The target is the intracellular sulfur oxidation protein from Bacteria.

Target sequence: MKKILFAVYTSPAGSIWINETFRSIFGMYGQDIEPVALLLNEAVLAVHTNCKPELCGVLPLSITFRYIEKYGTKVYAVKEDLERFDIKENEIDTHWNLQILSKSDLPEFLHSFDNVIFF

Starting binder sequence: GRSRRVRFFKRSLAAMERFAEDVADDEDFAEELIKFAIEQVKKQAKIYLANEDDDEDREEIKEAGDIVIERFEKLLKRVEEKRRRR

The two are predicted to dock like this:
């Protein structure tokens, strides 16, 4: 089973990247692949409980959360990015089951995957 | 879909470029992460070429990957020079 990291770095303007990333992730479960998501930089804004992508005309997160629960998808975010955008632990939507990675661990984390796809 | 796969690849390259530029300015791990990005461009191009039959799309994948790798190599040189001045 190959481990593939989906690293989301581009600005989440309107949150369209979330839908495309997670559509790709959920499609991998039929392909003998273990997909993992990593939210970097401005992408961490998606984890805030006030994130409402449907206000920008894209799909709501409830669909993504349903499939995360169904597949047990692992989602990571970088601590330093959360702090930079002033996202407190109690403001993180628990539906992400978010795991927090320090930036200093990032190189080893990235190298642990067979492939890393940036968004 | 001919253009869909190429568009996806190019968008991923653009994200990798933004990542590499940001780590080059501000990070102690810049050399390692830029080298990692170069390796990922090579891996992803190989995967896309293995799954692409259209000659125009194949050439576009090769060209886009090569351009980004060259940019990352120049960025890596600048990071190495900046480190030597510390």
């Amino acid at each position: 089973m190959k481990k593939i990291l989906f690293a989301v770095y581009t600005s989440p303007a309107g949150s369209i990247w979330i839908n495309e990333t997670f559509r790709s992730i959920f499609g991998m479960y039929g392909q003998d692949i273990e997909p993992v998501a990593l939210l970097l930089n401005e992408a961490v804004l998606a984890v805030h409980t006030n994130c409402k992508p449907e206000l920008c005309g894209v799909l709501p997160l409830s669909i993504t959360f349903r499939y995360i629960e169904k597949y047990g998808t692992k989602v990571y975010a970088v601590k330093e990015d959360l702090e930079r955008f002033d996202i407190k632990e109690n403001e993180i939507d628990t539906h992400w089951n978010l795991q927090i990675l320090s930036k200093s661990d990032l190189p080893e984390f990235l190298h642990s995957f067979d492939n890393v796809i940036f968004f | 879909g001919r253009s869909r796969r190429v568009r996806f690849f190019k968008r991923s390259l653009a994200a990798m470029e933004r990542f590499a530029e940001d780590v080059a300015d501000d990070e102690d791990f810049a050399e390692e992460l830029i080298k990692f990005a170069i390796e990922q461009v090579k891996k992803q191009a190989k995967i896309y070429l293995a799954n692409e039959d259209d000659d125009e799309d194949r050439e576009e994948i090769k060209e886009a990957g090569d351009i980004v790798i060259e940019r990352f190599e120049k960025l890596l040189k600048r990071v190495e020079e900046k480190r030597r001045r510390r």

Every statement about structure or binding below comes out of a computer model; nothing here has been measured.

Q: The starting design is the first reference. What verdict would you give aspartate 22 to phenylalanine, phenylalanine 29 to isoleucine and phenylalanine 36 to tyrosine, made together, for binding the target? In the reference, Asp22 on helix 1 hydrogen-bonds to the target's Tyr9 and rests against it. Phe29, in the loop after that helix, sits on the target's Ser104 and Pro107, and Phe36 on helix 2 covers the target's Leu110, His111 and Val116.

A: Unfavourable; predicted binding goes down, and the reference stays as it is. The model settles on no clear pose, so there are no new contacts to read. Phenylalanine cannot replace aspartate's hydrogen bond to Tyr9, which may contribute, but three mutations came together and none can be singled out.

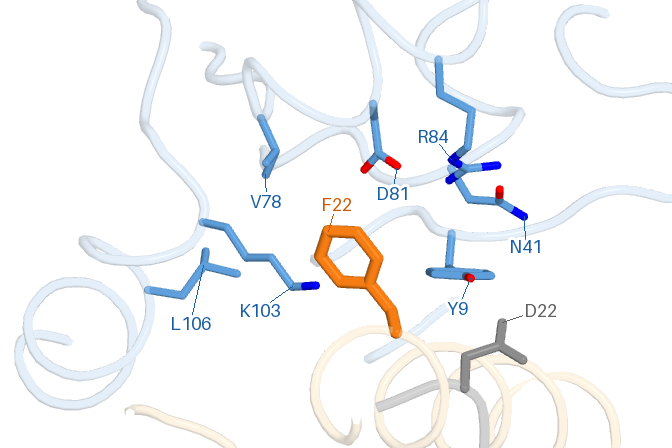
Aspartate 22 to phenylalanine, with the old side chain gray, the new one orange and target residues including Tyr9, Asn41 and Lys103 blue. These views use one predicted model apiece and draw its polar contacts as dashes; some don't hold up in repeat predictions, and the text doesn't count them.

Q: Before I put glutamate 27 to aspartate, leucine 33 to phenylalanine and isoleucine 47 to phenylalanine on the order sheet, tell me: do they hurt binding to the target? Glu27, in the loop, forms a salt bridge with the target's Lys103. Leu33 on helix 2 lies on the target's Pro107, and Ile47, further along that helix, only grazes the target's Asn115.

A: Yes, predicted binding suffers, and the reference is unchanged. Again the model offers no pose it is sure of. Aspartate keeps the negative charge on a shorter side chain, while both phenylalanines are bulkier than what they replace. Extra size is a possible cause, though the trio hides which change matters.

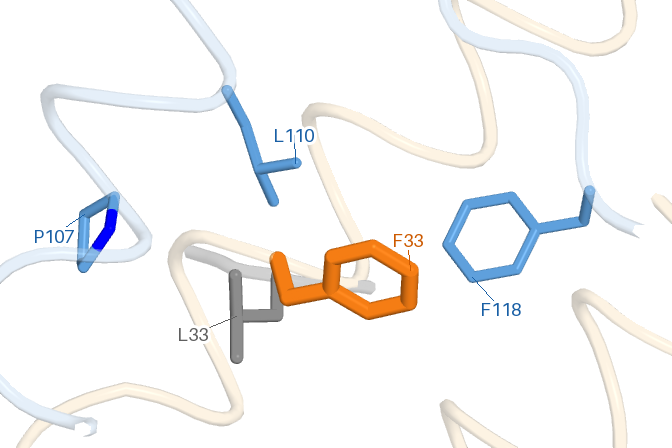
Leucine 33 to phenylalanine, near the target's Pro107, Leu110 and Phe118.

Q: Would you be so kind as to tell me whether the aspartate 22 to leucine variant of this binder binds the target more tightly or more loosely than the reference does? This is a single mutation on helix 1, at the residue that hydrogen-bonds to the target's Tyr9.

A: Much more loosely, by prediction; Asp22 stays. No reliable pose comes back, so the new contacts are unknown. Leucine is similar in size to aspartate but cannot make the hydrogen bond, and losing that polar partner for Tyr9 is the likely reason. Here the mutation stands alone, so the predicted loss belongs to position 22.

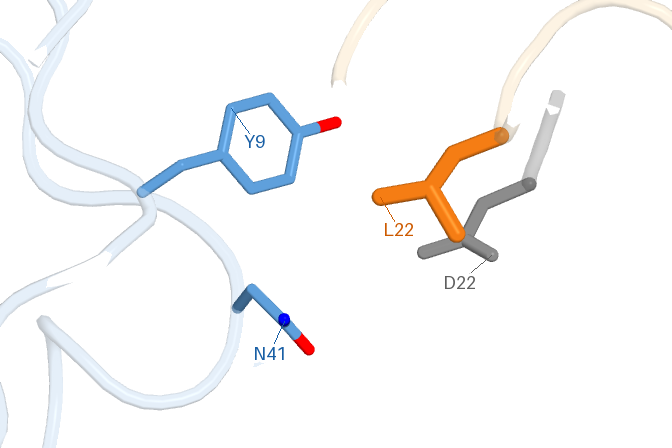
Aspartate 22 to leucine, beside the target's Tyr9 and Asn41.

Q: Do arginine 11 to histidine, serine 12 to tyrosine and leucine 33 to valine leave the binding affinity of the binder intact? Arg11 on helix 1 lightly touches the target's Glu20. Its neighbour Ser12 hydrogen-bonds to the backbone of the target's Phe118, and Leu33 on helix 2 sits on the target's Pro107.

A: No, predicted affinity drops sharply, and none of the three is kept. The pose is too uncertain to show what the new residues touch. Tyrosine is far larger than serine, so crowding at position 12 is a plausible cause, but the other two changes may share the blame.

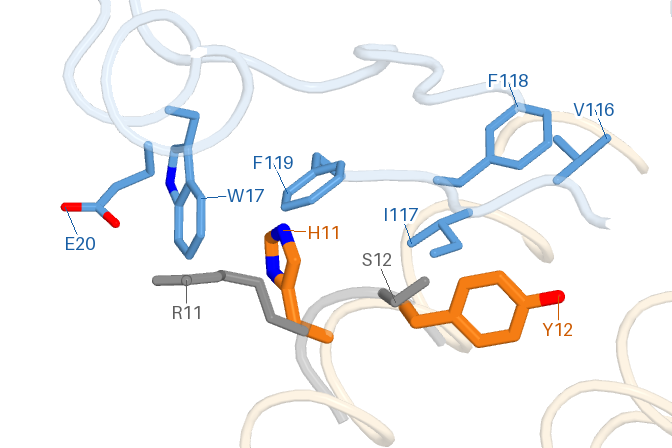
Arginine 11 to histidine and serine 12 to tyrosine, with the target's Trp17, Glu20 and Phe118 among the residues drawn.

Q: What verdict would you give glutamine 40 to asparagine for binding the target? Gln40, on helix 2, hydrogen-bonds to the backbone of the target's Val116 and also lies against that residue.

A: Favourable; predicted binding goes up, and Asn40 joins the reference. The hydrogen bond to the Val116 backbone survives, as suits a side chain that still ends in an amide. The contact against Val116 fades, while the binder's Asp26 and Phe29 now both rest on the target's Lys103. Those gains may help, but the contacts do not fully explain the improvement.

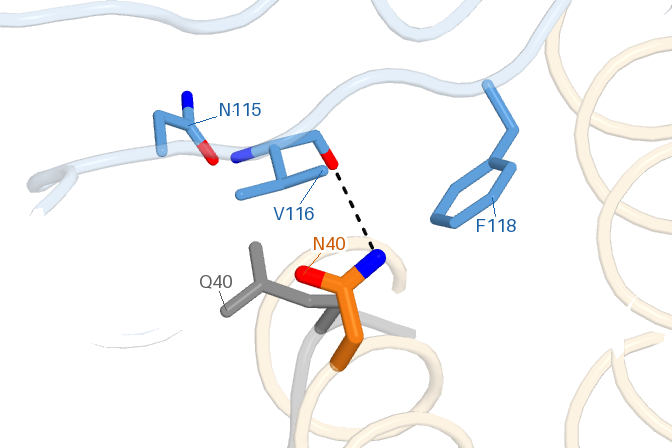
Glutamine 40 to asparagine, facing the target's Asn115, Val116 and Phe118.

Q: Before I put aspartate 26 to glutamate, leucine 33 to tyrosine and glutamine 44 to alanine on the order sheet, tell me: do they hurt binding to the target? Asp26, in the loop, forms a salt bridge with the target's Lys103. Leu33 covers the target's Pro107. Gln44 on helix 2 hydrogen-bonds both to the target's Asn115 and to the backbone of Val116.

A: Yes, binding is predicted to suffer badly, and the reference holds. The model gives no dependable pose. Glutamate keeps the charge at position 26, but alanine's side chain cannot form hydrogen bonds, so the loss at position 44 is a reasonable suspect. It remains only that, since all three changed at once.

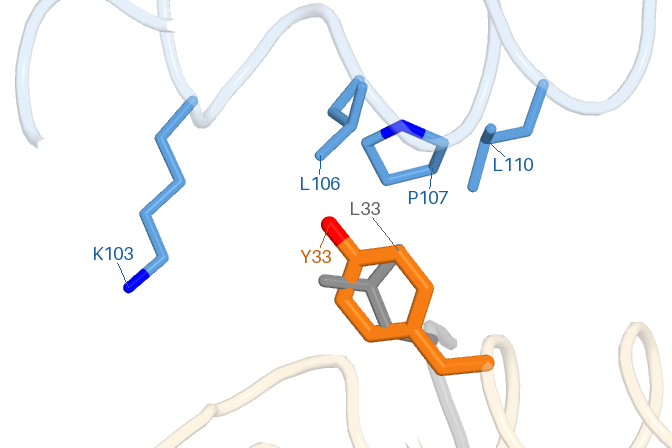
Leucine 33 to tyrosine, near the target's Lys103, Leu106, Pro107 and Leu110.

Q: Would you be so kind as to tell me whether the variant with methionine 16 to serine, arginine 18 to valine and leucine 33 to isoleucine binds the target more tightly or more loosely than the reference does? Met16 on helix 1 sits on the target's Phe118. Arg18, on the same helix, touches the target's Tyr9 and pairs with the charge of its Glu42. Leu33 on helix 2 rests on the target's Pro107.

A: More loosely, unfortunately, in the model's view, so all three are dropped. Ser16 still meets Phe118, Val18 still meets Tyr9, and Ile33 reaches Leu106 as well as Pro107. Uncharged valine cannot keep the salt bridge to Glu42, and Asp26 no longer rests on Lys103. Either loss could matter, but the contacts do not say which mutation is costly.

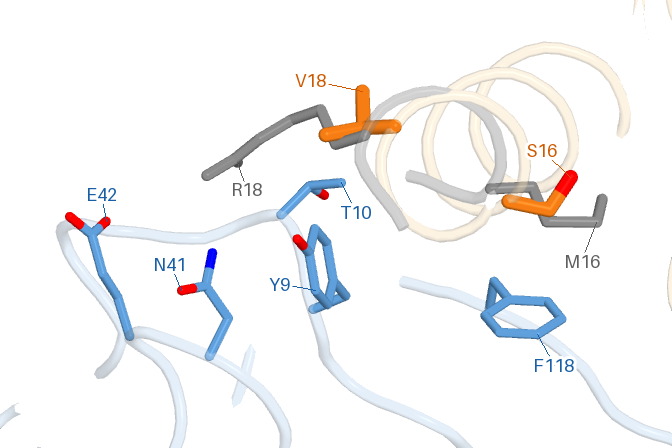
Arginine 18 to valine and methionine 16 to serine, with the target's Tyr9, Glu42 and Phe118 among the residues drawn.

Q: Do methionine 16 to glutamate, glutamine 44 to asparagine and aspartate 57 to serine leave the binding affinity of the binder intact? Met16 lies on the target's Phe118. Gln44 hydrogen-bonds to the target's Asn115 and to the backbone of Val116. Asp57, on helix 3, has no steady contact with the target.

A: No, predicted affinity actually increases, and all three enter the reference. Glu16 still touches Phe118, and Asn44 keeps its bond to the Val116 backbone but not the one to Asn115. Arg18 gains contact with the target's Thr10 and gives up its salt bridge with Glu42, so that bridge is evidently not essential. Phe8 also loses touch with the target's Phe119, and Asp26 with Lys103. On balance the contacts look thinner, so they do not explain the gain.

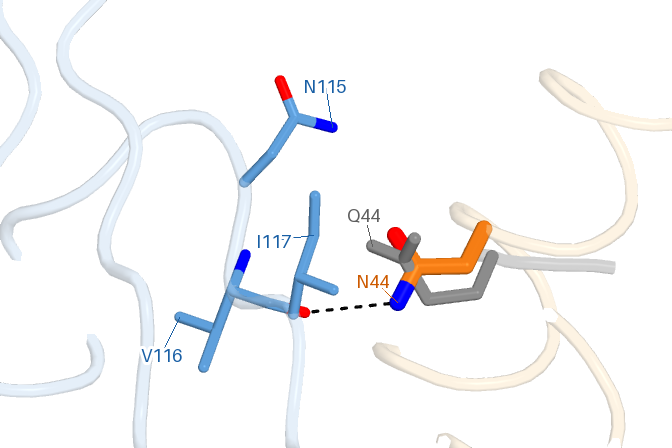
Glutamine 44 to asparagine, beside the target's Asn115, Val116 and Ile117.

Q: What verdict would you give asparagine 40 to proline for binding the target? Asn40, midway along helix 2, hydrogen-bonds to the backbone of the target's Val116 and lies against it.

A: Unfavourable; predicted binding goes down by a wide margin, and Asn40 stays. No trustworthy pose emerges. Proline has no side-chain amide to hydrogen-bond with and tends to disrupt a helix, which is probably why this single mutation costs so much.

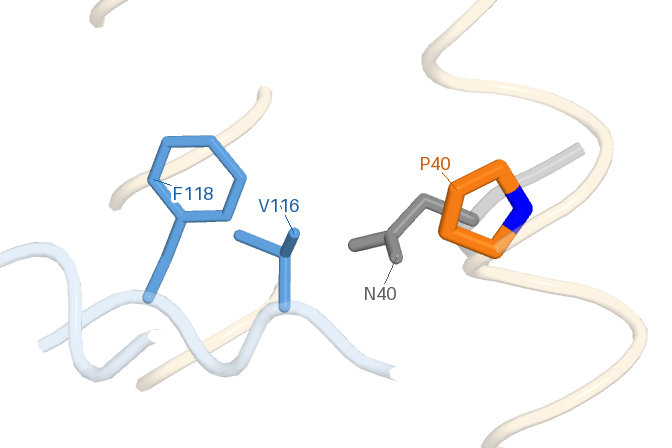
Asparagine 40 to proline, laid onto the earlier design's pose, near the target's Val116 and Phe118.

Q: Before I put phenylalanine 29 to tyrosine, isoleucine 47 to alanine and tyrosine 48 to phenylalanine on the order sheet, tell me: do they hurt binding to the target? Phe29, in the loop, sits on the target's Ser104 and Pro107. Ile47, near the end of helix 2, only brushes the target's Asn115, and its neighbour Tyr48 has no steady contact.

A: No, they actually help, according to the prediction, and all three are carried forward. Tyr29 now rests on Lys103 and Ser104, Ala47 still brushes Asn115, and Phe48 lightly meets the target's Ile117. Elsewhere, Phe8 settles on Ile117 and Phe119, and Phe36 adds Phe118. This extra hydrophobic contact probably helps, though the credit belongs to the trio as a whole.

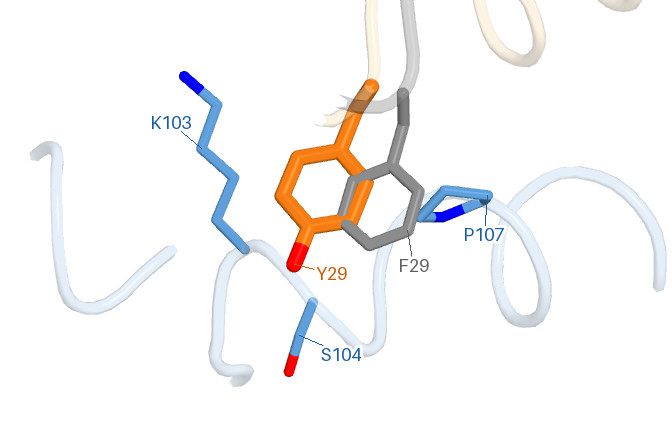
Phenylalanine 29 to tyrosine, next to the target's Lys103, Ser104 and Pro107.

Q: Would you be so kind as to tell me whether the serine 12 to methionine variant binds the target more tightly or more loosely than the reference does? Ser12, on helix 1, hydrogen-bonds to the backbone of the target's Phe118.

A: Far more loosely, by prediction, so Ser12 remains. Met12 leans on the target's Ile117 instead, and the hydrogen bond is gone. Methionine is larger and has no hydroxyl, and the new greasy contact apparently does not repay that loss.

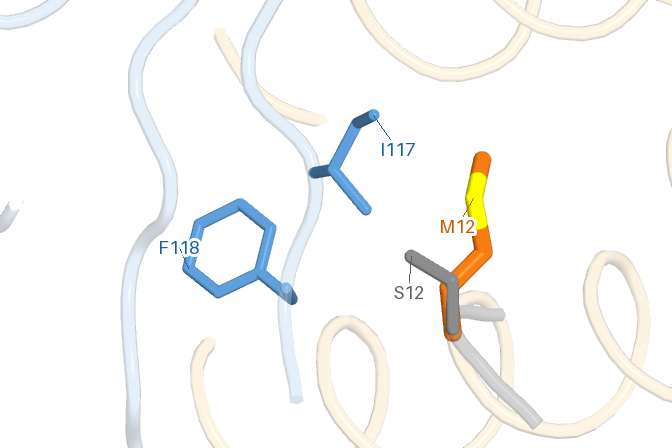
Serine 12 to methionine, beside the target's Ile117 and Phe118.

Q: Do tyrosine 29 to leucine, leucine 33 to aspartate and phenylalanine 36 to tryptophan leave the binding affinity of the binder intact? Tyr29 touches the target's Lys103 and Ser104, and Leu33 covers its Pro107. Phe36 lies across the target's Leu110, His111, Val116 and Phe118.

A: No, predicted affinity drops steeply, and the reference keeps its own residues. Trp36 holds all four of the old contacts. Leu29, however, finds no steady partner, Asp33 scarcely reaches Pro107, and the nearby Glu32 loses its contact with that proline. A charged aspartate is a poor match for nonpolar Pro107, which may be part of the cause.

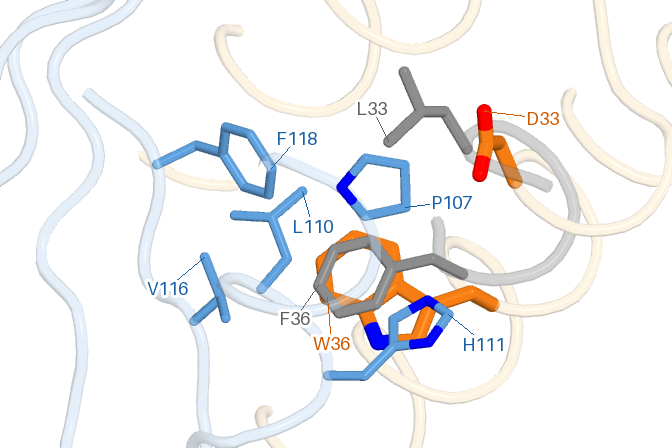
Phenylalanine 36 to tryptophan and leucine 33 to aspartate, with the target's Pro107, Leu110, His111, Val116 and Phe118.

Q: What verdict would you give alanine 15 to methionine, asparagine 44 to serine and phenylalanine 48 to tyrosine for binding the target? Ala15 on helix 1 nestles against the target's Phe118 and Phe119. Asn44 hydrogen-bonds to the target's Asn115 and to the backbone of Val116, while Phe48 just meets Ile117.

A: Unfavourable; predicted binding goes down heavily, and the reference stands. The model cannot place this candidate with confidence. Methionine is much bigger than alanine, so crowding against the two target phenylalanines is a fair guess, but the trio does not isolate it.

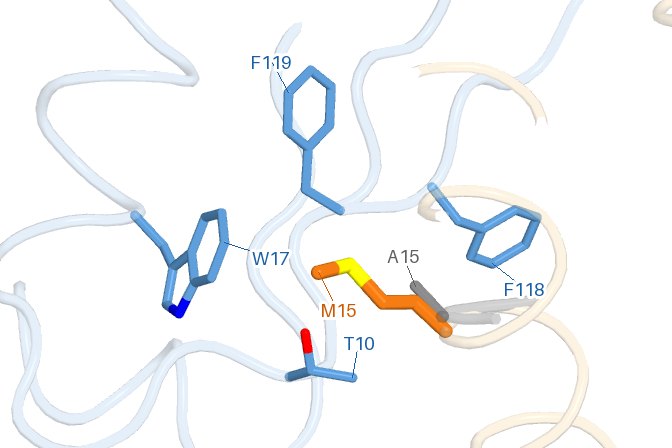
Alanine 15 to methionine, laid onto the earlier design's pose, near the target's Thr10, Trp17, Phe118 and Phe119.

Q: Before I put phenylalanine 19 to leucine, glutamate 32 to aspartate and asparagine 40 to aspartate on the order sheet, tell me: do they hurt binding to the target? Phe19 on helix 1 touches the target's Tyr9, Leu40 and Phe118. Glu32, at the start of helix 2, lies on the target's Pro107, and Asn40 hydrogen-bonds to the Val116 backbone.

A: Yes, binding suffers greatly in the prediction, and none of the three is adopted. The binder is modelled in a different pose. Leu19 now lies on the target's Arg23 and bonds to it through its own backbone. Asp32 touches the target's Ile63, forms a salt bridge with Arg66 and hydrogen-bonds to Tyr67, while Asp40 has no steady contact. Leucine lacks the aromatic ring of phenylalanine, which may weaken the original fit, but any of the three could have prompted the shift.

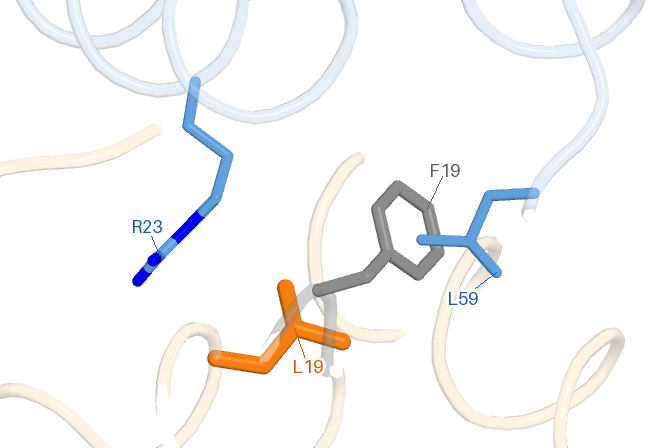
Phenylalanine 19 to leucine, with the old binder laid onto the new pose, near the target's Arg23 and Leu59.

Q: Would you be so kind as to tell me whether the variant with glutamate 16 to methionine, tyrosine 29 to valine and phenylalanine 36 to tryptophan binds the target more tightly or more loosely than the reference does? Glu16 touches the target's Phe118, Tyr29 its Lys103 and Ser104, and Phe36 its Leu110, His111, Val116 and Phe118.

A: Neither; it is predicted to bind about as well, so the reference is left alone. Met16 still meets Phe118, Val29 rests on Lys103 and Pro107, and Trp36 keeps every contact of Phe36. The binder's Phe19 also picks up Leu110. Tryptophan is another large aromatic, which probably explains why it fits at position 36.

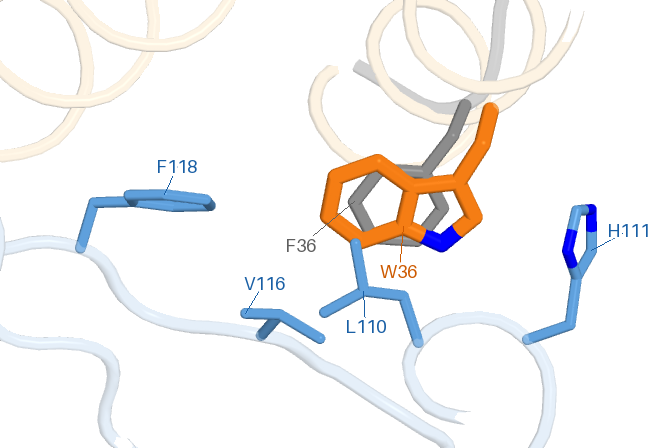
Phenylalanine 36 to tryptophan, across the target's Leu110, His111, Val116 and Phe118.

Q: Do alanine 15 to isoleucine, phenylalanine 19 to serine and glutamate 32 to lysine leave the binding affinity of the binder intact? Ala15 sits against the target's Phe118 and Phe119, Phe19 against its Tyr9, Leu40 and Phe118, and Glu32 against its Pro107.

A: No, predicted affinity drops severely, and the reference is kept. No firm pose is found. Serine is too small and polar to stand in for phenylalanine among these target residues, a likely contributor, though the bulkier Ile15 and the reversed charge at position 32 could also hurt.

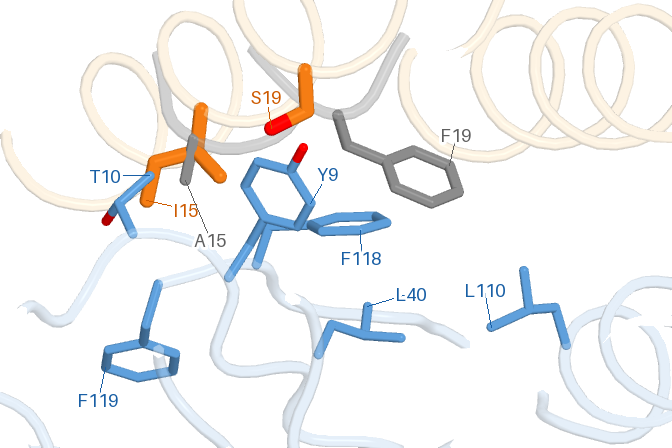
Alanine 15 to isoleucine and phenylalanine 19 to serine, laid onto the earlier design's pose, with the target's Tyr9, Leu40, Phe118 and Phe119 among the residues drawn.

Q: What verdict would you give tyrosine 29 to serine for binding the target? Tyr29, in the loop, rests on the target's Lys103 and Ser104.

A: Neutral; predicted binding is flat, and Tyr29 stays in the reference. Ser29 only skims the target's Pro107, and Phe36 loses its contact with Phe118. Since so small a side chain does about as well, the tyrosine's contacts probably add little.

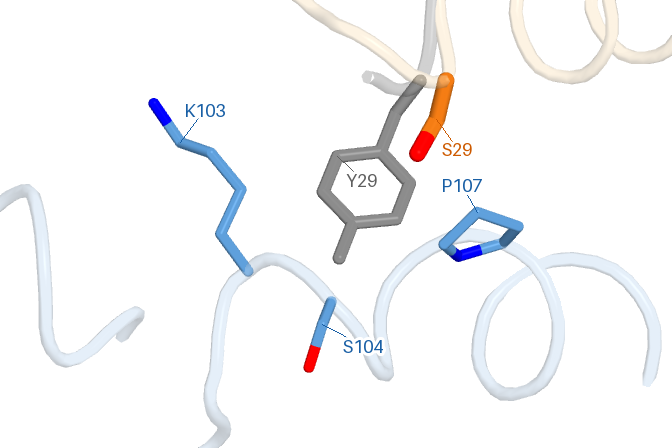
Tyrosine 29 to serine, near the target's Lys103, Ser104 and Pro107.

The best candidate overall is therefore the reference that carries Glu16, Tyr29, Asn40, Asn44, Ala47, Phe48 and Ser57, and it is predicted to bind far better than the starting design.

Final binder sequence: GRSRRVRFFKRSLAAEERFAEDVADDEDYAEELIKFAIENVKKNAKAFLANEDDDESREEIKEAGDIVIERFEKLLKRVEEKRRRR

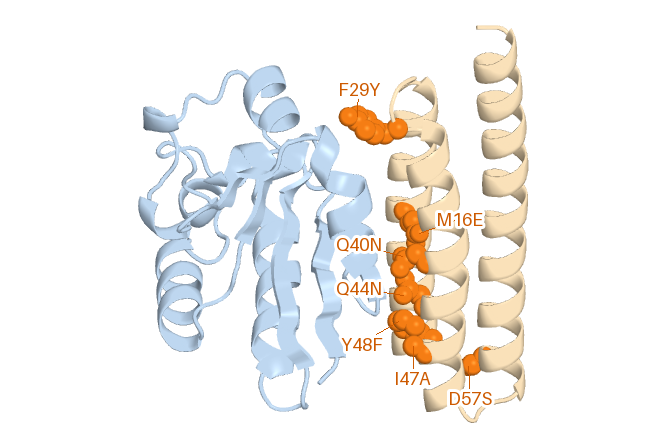
The whole final complex, with the target pale blue, the binder pale orange and the side chains that differ from the start shown as orange spheres.

Q: So what does this target want from a binder?

A: The predictions favor two helices that combine hydrophobic cover with a few well-placed polar groups. On helix 1, keep Asp22 for the target's Tyr9 and the small Ser12 for the Phe118 backbone; single mutations at both are predicted to be very costly. On helix 2, position 40 wants a side-chain amide, with asparagine predicted better than glutamine and proline one to avoid. Asparagine also serves at position 44, where alanine and serine appear only in losing groups.

For hydrophobic cover, the predictions favor a large aromatic at position 36, either phenylalanine or tryptophan, and phenylalanine at position 19. They also favor leucine at position 33 over the target's Pro107, and small alanine at position 15 against Phe118 and Phe119. Replacements at 15, 19 and 33 all fall in losing groups, so the caution is sensible but no single swap is proven guilty. Acidic residues in the loop suit the target's Lys103, although no mutation tests that charge alone.

Positions 16 and 29 look more forgiving: each accepts quite different side chains without a predicted loss in at least one candidate. What to avoid, then, is bulk at 12, loss of the polar group at 22, and proline at 40.